# Fitting an antibody to a Geobacillus YozE family protein

How can a binder cover greasy side chains without stranding the charges beside them? This site on a YozE family protein from Geobacillus poses that problem: its helices mix hydrophobic residues with arginines and glutamates, and an adjoining loop carries a histidine, a cysteine and a run of acids. Burying a polar group costs it water, so the binder must offer a partner or leave it exposed.

Target sequence: MARSFYRYLLRFRHGCEEDPIVRFANGAYDDHSFPKGSADYEELSGYLEVHSDYLESMVLFDELWEQFLHEA

Starting antibody Fv: VH: QVQLQQSGPGLVKPSQTLSLTCGISGDSVSNSGFDWNWLRQSPSRGLEWLGRTLYYDGWLNDYAVSMKSRITINPDTSRNQFSLQLNSVTPEDTAVYYCARHLLGSSLLPSDENFVWGRGTLVTVSS VL: QSVLTQPPSASGTPGQRVTISCSGSSSNIGFFAVNWYQQVPGKPPKLLIYYSSKRPSGVSDRFSGSKSGTSASLAISGLQSEDEADYYCEAYDSISVSWVFGGGTKLTVL

Backbone model:
């Protein structure tokens, strides 16, 4: 059973949209084109640089990606 | 106004299953703007988040990794409630158990009504 | 042992300012937002601060929160007798894959 960054990100819909992580999670949830099955950094990074207005910065994505890698 | 009402036995024997229910008035357990949490509090361990259930185009559950092997949280839309089952309890599971409704990803500013806790239920695990 | 570390007690006199610290790590406070809860004896916790520094509606502006590095701080100004309570910090922790709480701080108003 493959883990995906999308499913990890949905966990953070817990909270309010003043938190940029919450906004990212909600934006990805509403984005029908988001690569939901991906666990590939280059695919996700490339997508988010071009196709997202809900991500505050690529730094936020990179930092959250590092946290994703550390979860069991 | 949302209220959470907890029920279940206050005494459970070791190795048995702890079962609690949280009834909801003023909201629906399927309201996708919120998640539905179980927590507990004991003098030795303090506050612990145990897990949650929530509805996003289907039911999702998240459990603390330390509880994953023993915990189940079930929503019940027909009774408008959600339950906690914790298997194979030991005296270390003695605590006050809380259910709570927490706001999810909303543009609304949080208020006291958006983070609602039940009154708590003391569960003692003892012979 | 709590993942987040708080002093077990704090005290002050009416009118003073008191701060309560919450120490964590890069897997929690270093990246994720911090919430604070107030718990009066015999009652469930009540949200006091969210997103490290924001107050829910209905919470006095005497309460403020901040975060720096892997630590967070709750400040209570103009201390009042009704502020006597337990205070808990909370954050998501990637290692334990859960929302974790500090051990709590008992505030006494002298």
């Amino acid at each position: 059973m493959a883990r995906s960054f999308y499913r990890y990100l949905l966990r953070f819909r817990h909270g309010c949209e003043e938190d940029p992580i919450v906004r990212f999670a909600n934006g990805a949830y509403d984005d029908h084109s988001f690569p939901k099955g991906s666990a590939d950094y280059e695919e996700l990074s490339g997508y988010l640089e071009v196709h997202s207005d809900y991500l505050e910065s690529m730094v936020l994505f990179d930092e959250l990606w590092e946290q994703f890698l550390h979860e069991a | 106004q949302v209220q959470l009402q907890q029920s279940g036995p206050g005494l459970v024997k070791p190795s048995q299953t702890l079962s609690l229910t949280c009834g909801i008035s003023g909201d629906s357990v399927s309201n996708s703007g919120f998640d539905w949490n179980w927590l507990r509090q004991s003098p030795s361990r303090g506050l612990e988040w145990l897990g949650r259930t929530l509805y996003y185009d289907g039911w999702l559950n998240d459990y603390a990794v330390s509880m994953k092997s023993r915990i189940t949280i079930n929503p019940d839309t027909s009774r408008n409630q959600f339950s906690l089952q914790l298997n194979s309890v030991t005296p270390e599971d003695t605590a006050v158990y809380y259910c709570a409704r927490h706001l999810l990803g909303s543009s609304l500013l949080p208020s006291d009504e958006n983070f609602v806790w039940g009154r708590g239920t003391l569960v003692t695990v003892s012979s | 042992q709590s993942v987040l570390t708080q002093p077990p007690s704090a005290s002050g006199t009416p009118g003073q300012r008191v701060t309560i610290s919450c120490s964590g790590s890069s897997s929690n406070i270093g990246f994720f937002a911090v919430n604070w809860y107030q718990q009066v004896p015999g009652k469930p916790p009540k949200l006091l601060i969210y997103y490290s520094s924001k107050r829910p509606s209905g919470v006095s502006d005497r309460f403020s929160g901040s975060k720096s590095g892997t630590s967070a701080s709750l400040a209570i100004s103009g201390l009042q007798s009704e502020d006597e309570a337990d205070y808990y910090c909370e954050a998501y922790d990637s290692i334990s894959v859960s929302w974790v709480f500090g051990g709590g701080t008992k505030l006494t108003v002298l």

Every structure here, and every verdict on binding, comes from computation rather than measurement. Residues are numbered sequentially along each chain, not by an antibody convention. Each variant is built on and compared with the incumbent, the best design so far.

## Variant 1

Does the variant with heavy-chain L103N and P110W outperform the incumbent at binding?

Prediction: No, it underperforms by a wide margin.

Both positions lie in CDR-H3. Leu103 only grazes target His14 and Gly15, while Pro110 rests against target Cys16. The variant has no reliable pose, so its contacts are unknown. Trading a rigid proline for bulky tryptophan may distort the loop, though the asparagine could also be responsible.

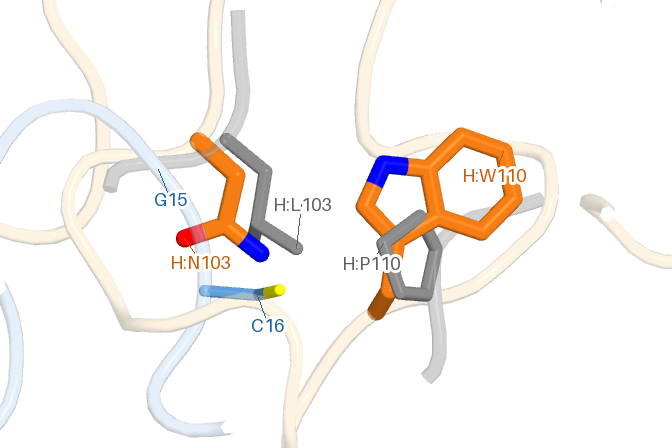
Heavy-chain L103N and P110W near target Gly15 and Cys16, with old side chains gray, new ones orange and target residues blue. Only one of the repeated predictions is pictured each time, with dashes for its possible hydrogen bonds; the text goes by what most predictions agree on, which may be fewer bonds.

## Variant 2

Is the variant with heavy-chain L109P and light-chain F31A a stronger binder?

Prediction: No, it is a weaker binder.

Light-chain Phe31, in CDR-L1, covers target Ile21, Leu60, Glu63, Leu64 and Gln67, whereas heavy-chain Leu109 merely brushes target Glu18. No dependable pose emerges. Alanine probably leaves that largely hydrophobic patch uncovered, but the new proline may also strain CDR-H3.

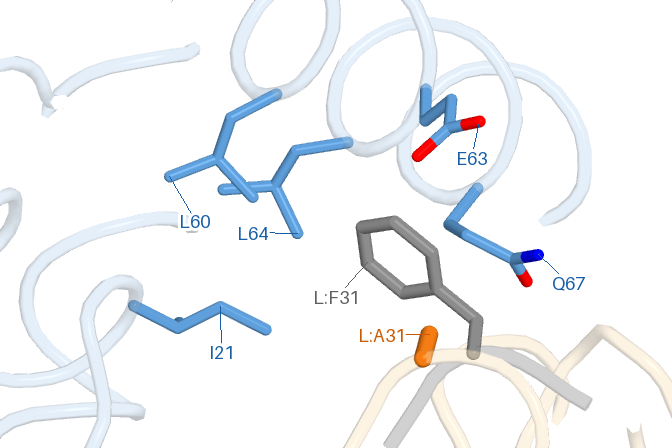
Light-chain F31A beside target Ile21, Leu60, Glu63, Leu64 and Gln67.

## Variant 3

Can the variant with heavy-chain L54F and L104G out-bind the incumbent?

Prediction: Yes, it can.

In CDR-H2, Leu54 has no consistent contact, but Phe54 packs against target His14. In CDR-H3, Leu104 leans on that histidine, while Gly104 only skims target Arg13, His14 and Gly15. An aromatic ring may suit the imidazole better, with glycine making room. The gain comes despite a lost hydrogen bond from heavy-chain Asp35 to His14. Both replacements carry forward.

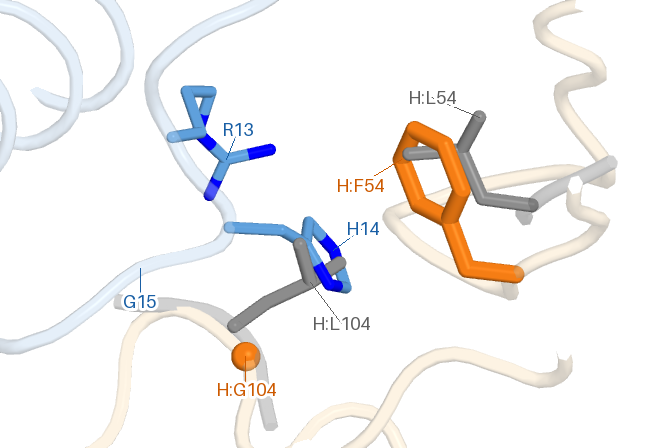
Heavy-chain L104G and L54F around target Arg13, His14 and Gly15.

## Variant 4

Does binding get worse or better with heavy-chain Y56D and light-chain F31A?

Prediction: Much worse, most likely.

Heavy-chain Tyr56, in CDR-H2, lies against target Arg13, and light-chain Phe31 covers target Ile21, Glu63, Leu64 and Gln67. Aspartate could in principle pair with the arginine, but the variant cannot be placed with confidence. Removing two aromatic rings plausibly costs too much packing.

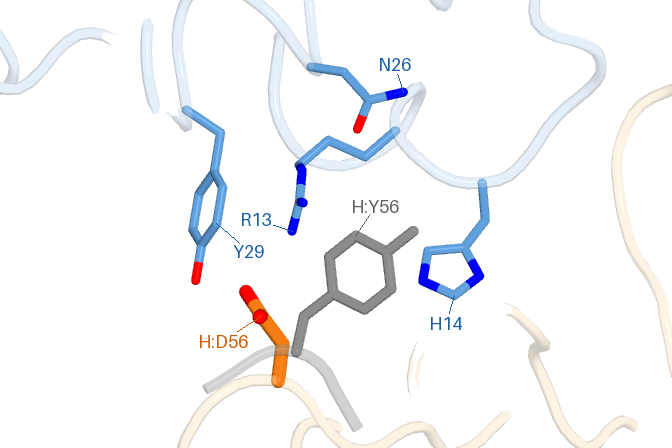
Heavy-chain Y56D with target Arg13, His14, Asn26 and Tyr29.

## Variant 5

Would swapping the incumbent for the variant with heavy-chain P110L and light-chain F31W improve our hit?

Prediction: No, it would be a large setback.

Heavy-chain Pro110 now has no lasting target contact, though it may shape CDR-H3. Tryptophan keeps light-chain position 31 aromatic, but may be too large for the space by target Ile21 and Leu64. With no trustworthy pose, crowding cannot be distinguished from a loosened loop.

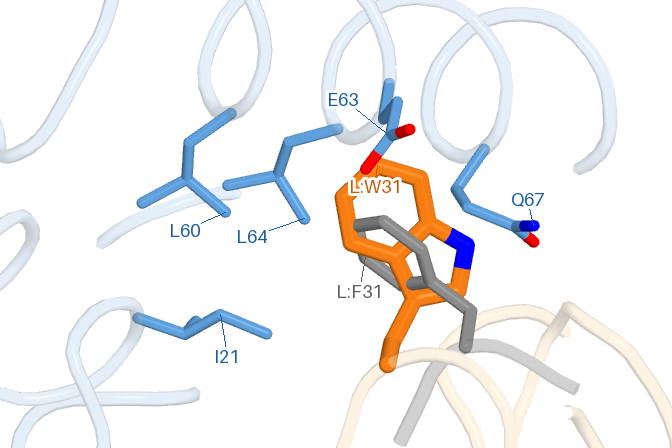
Light-chain F31W against target Ile21, Leu60, Glu63, Leu64 and Gln67.

## Variant 6

Does the variant with heavy-chain D57G and light-chain Y50E outperform the incumbent?

Prediction: Yes, it outperforms.

Heavy-chain Asp57, in CDR-H2, hardly reaches target Tyr29, and glycine makes no steady contact. Light-chain framework position 50 packs on target Cys16 as either tyrosine or glutamate. The clearer changes lie elsewhere: heavy-chain Asp35 regains its hydrogen bond to target His14, and heavy-chain Arg52 adds another while packing on target Arg11. Glycine may let CDR-H2 settle differently, but neither replacement is isolated. Both are kept.

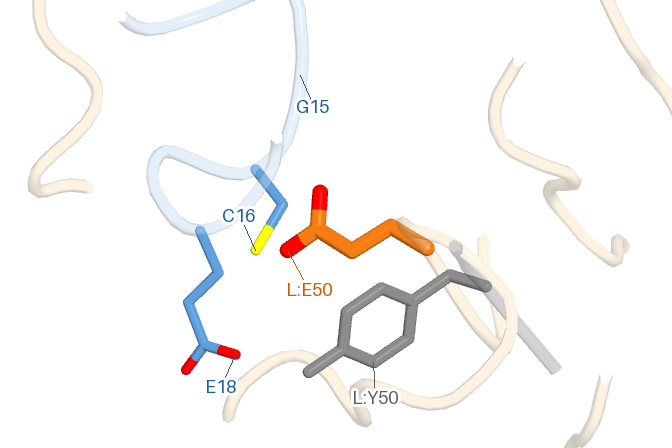
Light-chain Y50E near target Gly15, Cys16 and Glu18.

## Variant 7

On this new incumbent, do heavy-chain Y56D and light-chain F31A make a stronger binder?

Prediction: No, a far weaker one.

Heavy-chain Tyr56 now hydrogen-bonds to target Tyr6 and Lys36 and packs on Tyr6, Leu10 and Tyr29. Light-chain Phe31 still covers the patch around target Ile21. The pair again yields no credible pose, suggesting that the improved surroundings cannot make up for these two replacements.

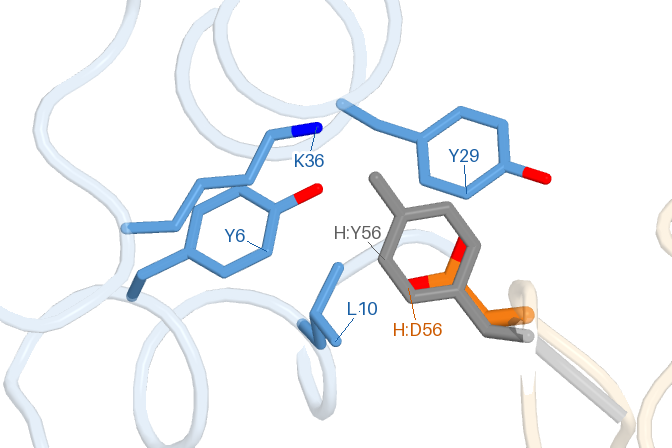
Heavy-chain Y56D among target Tyr6, Leu10, Tyr29 and Lys36.

## Variant 8

Can the variant with heavy-chain H102Y and light-chain F32L out-bind the incumbent?

Prediction: No, it falls far short.

Heavy-chain His102, in CDR-H3, sits against target His14. Light-chain Phe32, in CDR-L1, meets target Phe12, Ile21 and Gln67. The variant's pose is unresolved. Tyrosine may crowd the histidine, while leucine, although hydrophobic, lacks the flat face of a ring.

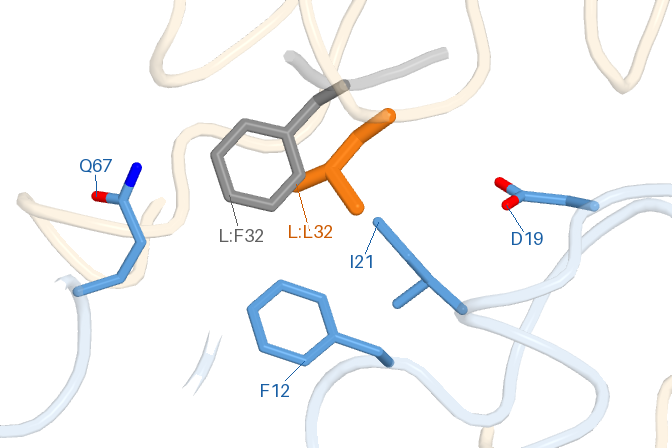
Light-chain F32L beside target Phe12, Asp19, Ile21 and Gln67.

## Variant 9

Does binding get worse or better with heavy-chain Y56D and light-chain F32Y?

Prediction: Most likely much worse.

The aspartate removes the ring lying on target Tyr6, Leu10 and Tyr29. Light-chain Tyr32 keeps its ring but may push a hydroxyl toward nonpolar target Phe12 and Ile21. No convincing pose results, and since Y56D also appears in earlier losses, the hydroxyl cannot be singled out.

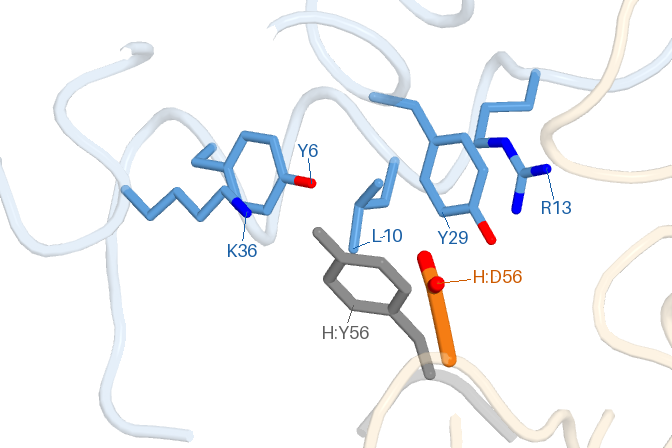
Heavy-chain Y56D with target Tyr6, Leu10, Arg13, Tyr29 and Lys36.

## Variant 10

Would adopting heavy-chain L60R with light-chain F31L and A33D improve our hit?

Prediction: No, it would be a major setback.

Heavy-chain Leu60, in CDR-H2, packs on target Arg7, and light-chain Ala33 just reaches target Asp19. Both replacements would put like charges together, while light-chain Leu31 offers less surface than phenylalanine to target Ile21 and Leu64. These remain inferences, since the variant has no reliable pose.

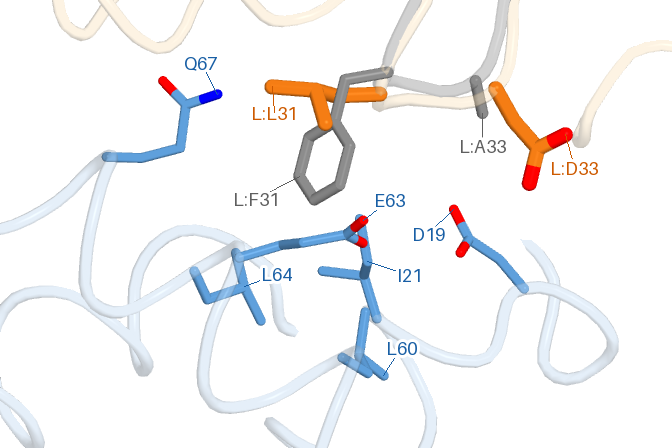
Light-chain F31L and A33D near target Asp19, Ile21, Leu60, Glu63, Leu64 and Gln67.

## Variant 11

Does the variant with heavy-chain Y56D and light-chain E50Y outperform the incumbent?

Prediction: No, it underperforms.

Heavy-chain Asp56 forms a salt bridge with target Arg13, and both packs on and hydrogen-bonds to Tyr29, but gives up the tyrosine's contacts with Tyr6, Leu10 and Lys36. Light-chain position 50 stays on target Cys16.

Other contacts appear, including a salt bridge from heavy-chain Asp62 to target Arg11. However, heavy-chain Asp35 and Arg52 lose their hydrogen bonds to target His14, and Arg52 stops packing on Arg11. New salt bridges do not guarantee a gain, perhaps because their charges must first shed water.

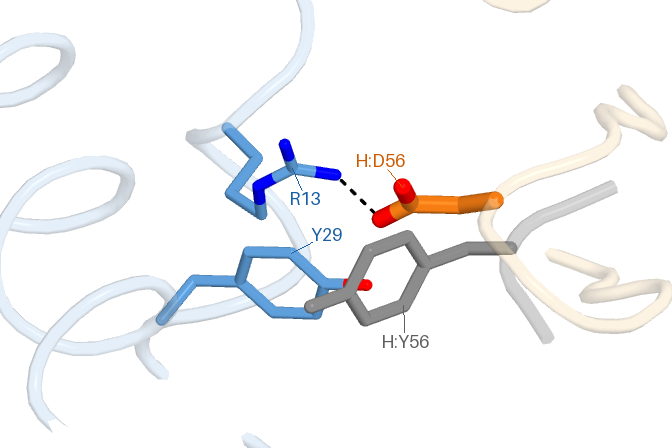
Heavy-chain Y56D beside target Arg13 and Tyr29.

## Variant 12

Is the variant with heavy-chain F54R, G105D and S107D a stronger binder?

Prediction: No, it is much weaker.

In the incumbent, Phe54 only brushes target Arg7, and CDR-H3 residues Gly105 and Ser107 sit at the edge of target Glu17. The variant finds no dependable pose. Repulsion is a plausible cause, as it brings arginine toward arginine and two aspartates toward an acidic loop.

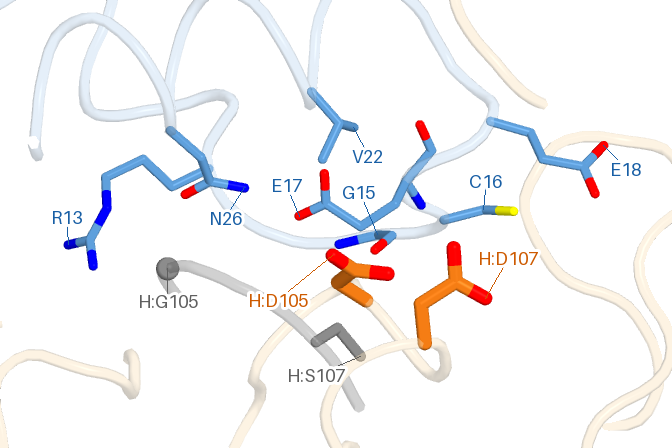
Heavy-chain G105D and S107D with target Arg13, Gly15, Cys16, Glu17, Glu18, Val22 and Asn26.

## Variant 13

Can the variant with heavy-chain Y56S and G105S and light-chain Y51H out-bind the incumbent?

Prediction: Yes, it can.

Heavy-chain Ser56 drops the tyrosine's wider contacts but hydrogen-bonds to target Arg13 and still touches Tyr29, so a ring is not essential here. Heavy-chain Ser105 packs on target Glu17, which glycine only grazed. In CDR-L2, light-chain His51 keeps target Cys16, Glu18 and Asp19, loses Pro20 and hydrogen-bonds to the Glu18 backbone.

Target His14 loses its hydrogen bonds to heavy-chain Asp35 and Arg52, but gains one to the heavy-chain Ser32 backbone and packs against heavy-chain Phe54. Heavy-chain Leu60 also reaches target Leu10. Small neutral side chains may permit a closer fit. All three replacements carry forward and share the credit.

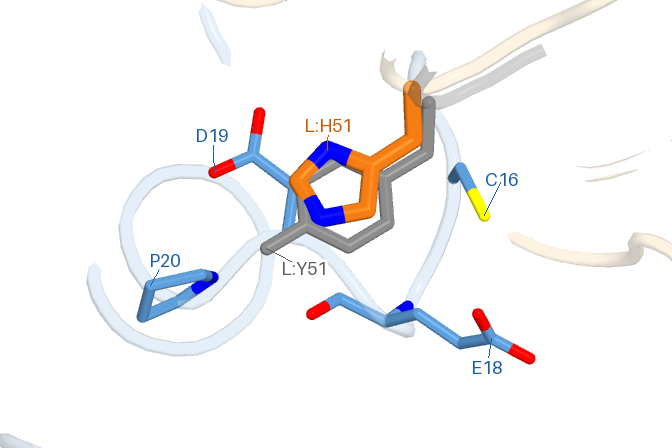
Light-chain Y51H along target Cys16, Glu18, Asp19 and Pro20.

## Variant 14

Does binding get worse or better with heavy-chain S32T, S105G and S107K?

Prediction: Considerably worse, most likely.

In CDR-H1, the Ser32 backbone hydrogen-bonds to target Arg13 and His14, whereas Thr32 scarcely meets Arg13. Gly105 trades packing on target Glu17 for glancing contacts, and position 107 has no steady partner as serine or lysine. Heavy-chain Leu60 also leaves target Leu10. Threonine's branch may shift the backbone, though any of the replacements could contribute.

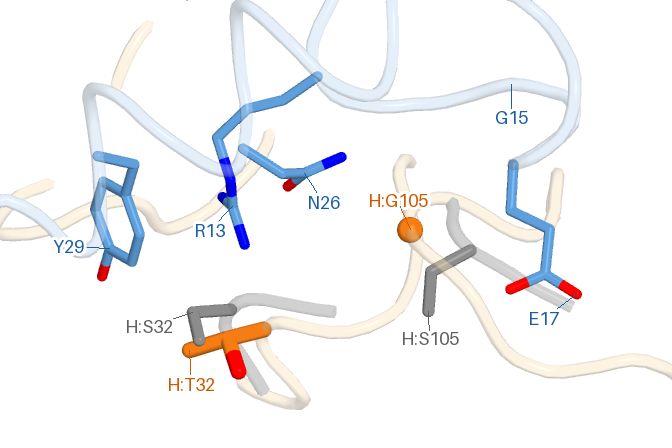
Heavy-chain S105G and S32T near target Arg13, Gly15, Glu17, Asn26 and Tyr29.

## Variant 15

Would swapping the incumbent for the variant with heavy-chain G58S and light-chain H51Y and S52N improve our hit?

Prediction: Yes, it would be an improvement.

Light-chain Tyr51 gives up the hydrogen bond to the target Glu18 backbone but recovers Pro20, alongside Cys16, Glu18 and Asp19. Aromatic rings often pack well on proline. Heavy-chain position 58 and light-chain position 52 make no steady contact before or after, so contacts cannot explain any part they play. All three replacements are kept.

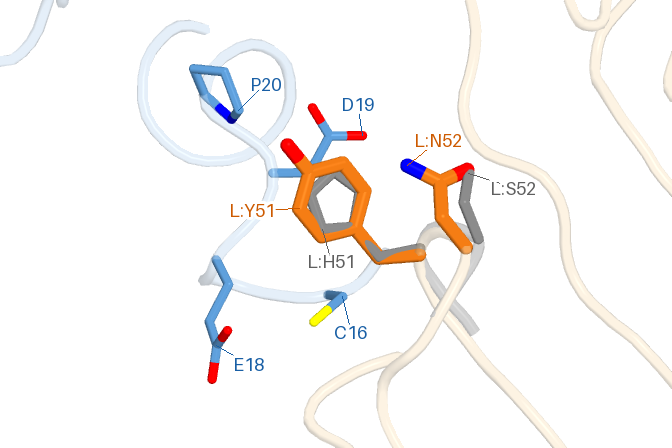
Light-chain H51Y and S52N by target Cys16, Glu18, Asp19 and Pro20.

## What this target asks of a binder

Variant 15 is the best design overall, with a confidently modelled interface and far better predicted binding than the start. It carries heavy-chain L54F, Y56S, D57G, G58S, L104G and G105S, plus light-chain Y50E and S52N.

Final sequence: VH: QVQLQQSGPGLVKPSQTLSLTCGISGDSVSNSGFDWNWLRQSPSRGLEWLGRTFYSGSWLNDYAVSMKSRITINPDTSRNQFSLQLNSVTPEDTAVYYCARHLGSSSLLPSDENFVWGRGTLVTVSS VL: QSVLTQPPSASGTPGQRVTISCSGSSSNIGFFAVNWYQQVPGKPPKLLIEYNSKRPSGVSDRFSGSKSGTSASLAISGLQSEDEADYYCEAYDSISVSWVFGGGTKLTVL

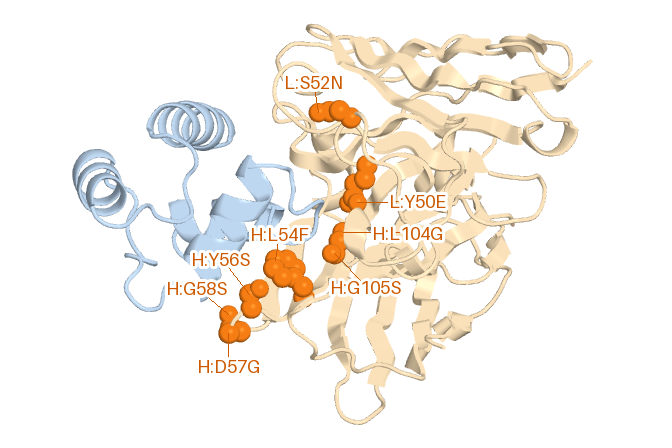
The final complex, with the target pale blue, the binder pale orange and side chains that differ from the start as orange spheres.

The predictions favor aromatic cover from the light chain: Phe31 and Phe32 over target Phe12, Ile21 and Leu64, and Tyr51 along the loop from Cys16 to Pro20. Light-chain Tyr92 and Trp99 hold target Arg11 and light-chain Lys54 pairs with Glu18, although these positions are never varied.

In the heavy chain, they favor surrounding target His14 with the Phe54 ring and hydrogen bonds from Asp35, His102 and the Ser32 backbone. Small neutral residues suit positions 56, 57, 104 and 105, with Ser56 bonding to target Arg13 and the Gly104 backbone to Cys16. Heavy-chain Leu60 covers target Arg7 and Leu10, while heavy-chain Asp62 supplies a countercharge for Arg7.

They disfavor replacing either light-chain phenylalanine, disturbing the heavy-chain Pro110 or Ser32, and putting aspartate at heavy-chain position 56. They also argue against arginines facing target Arg7 and aspartates facing Glu17 or Asp19. Because every variant combines replacements, each of these preferences is an inference from the pattern.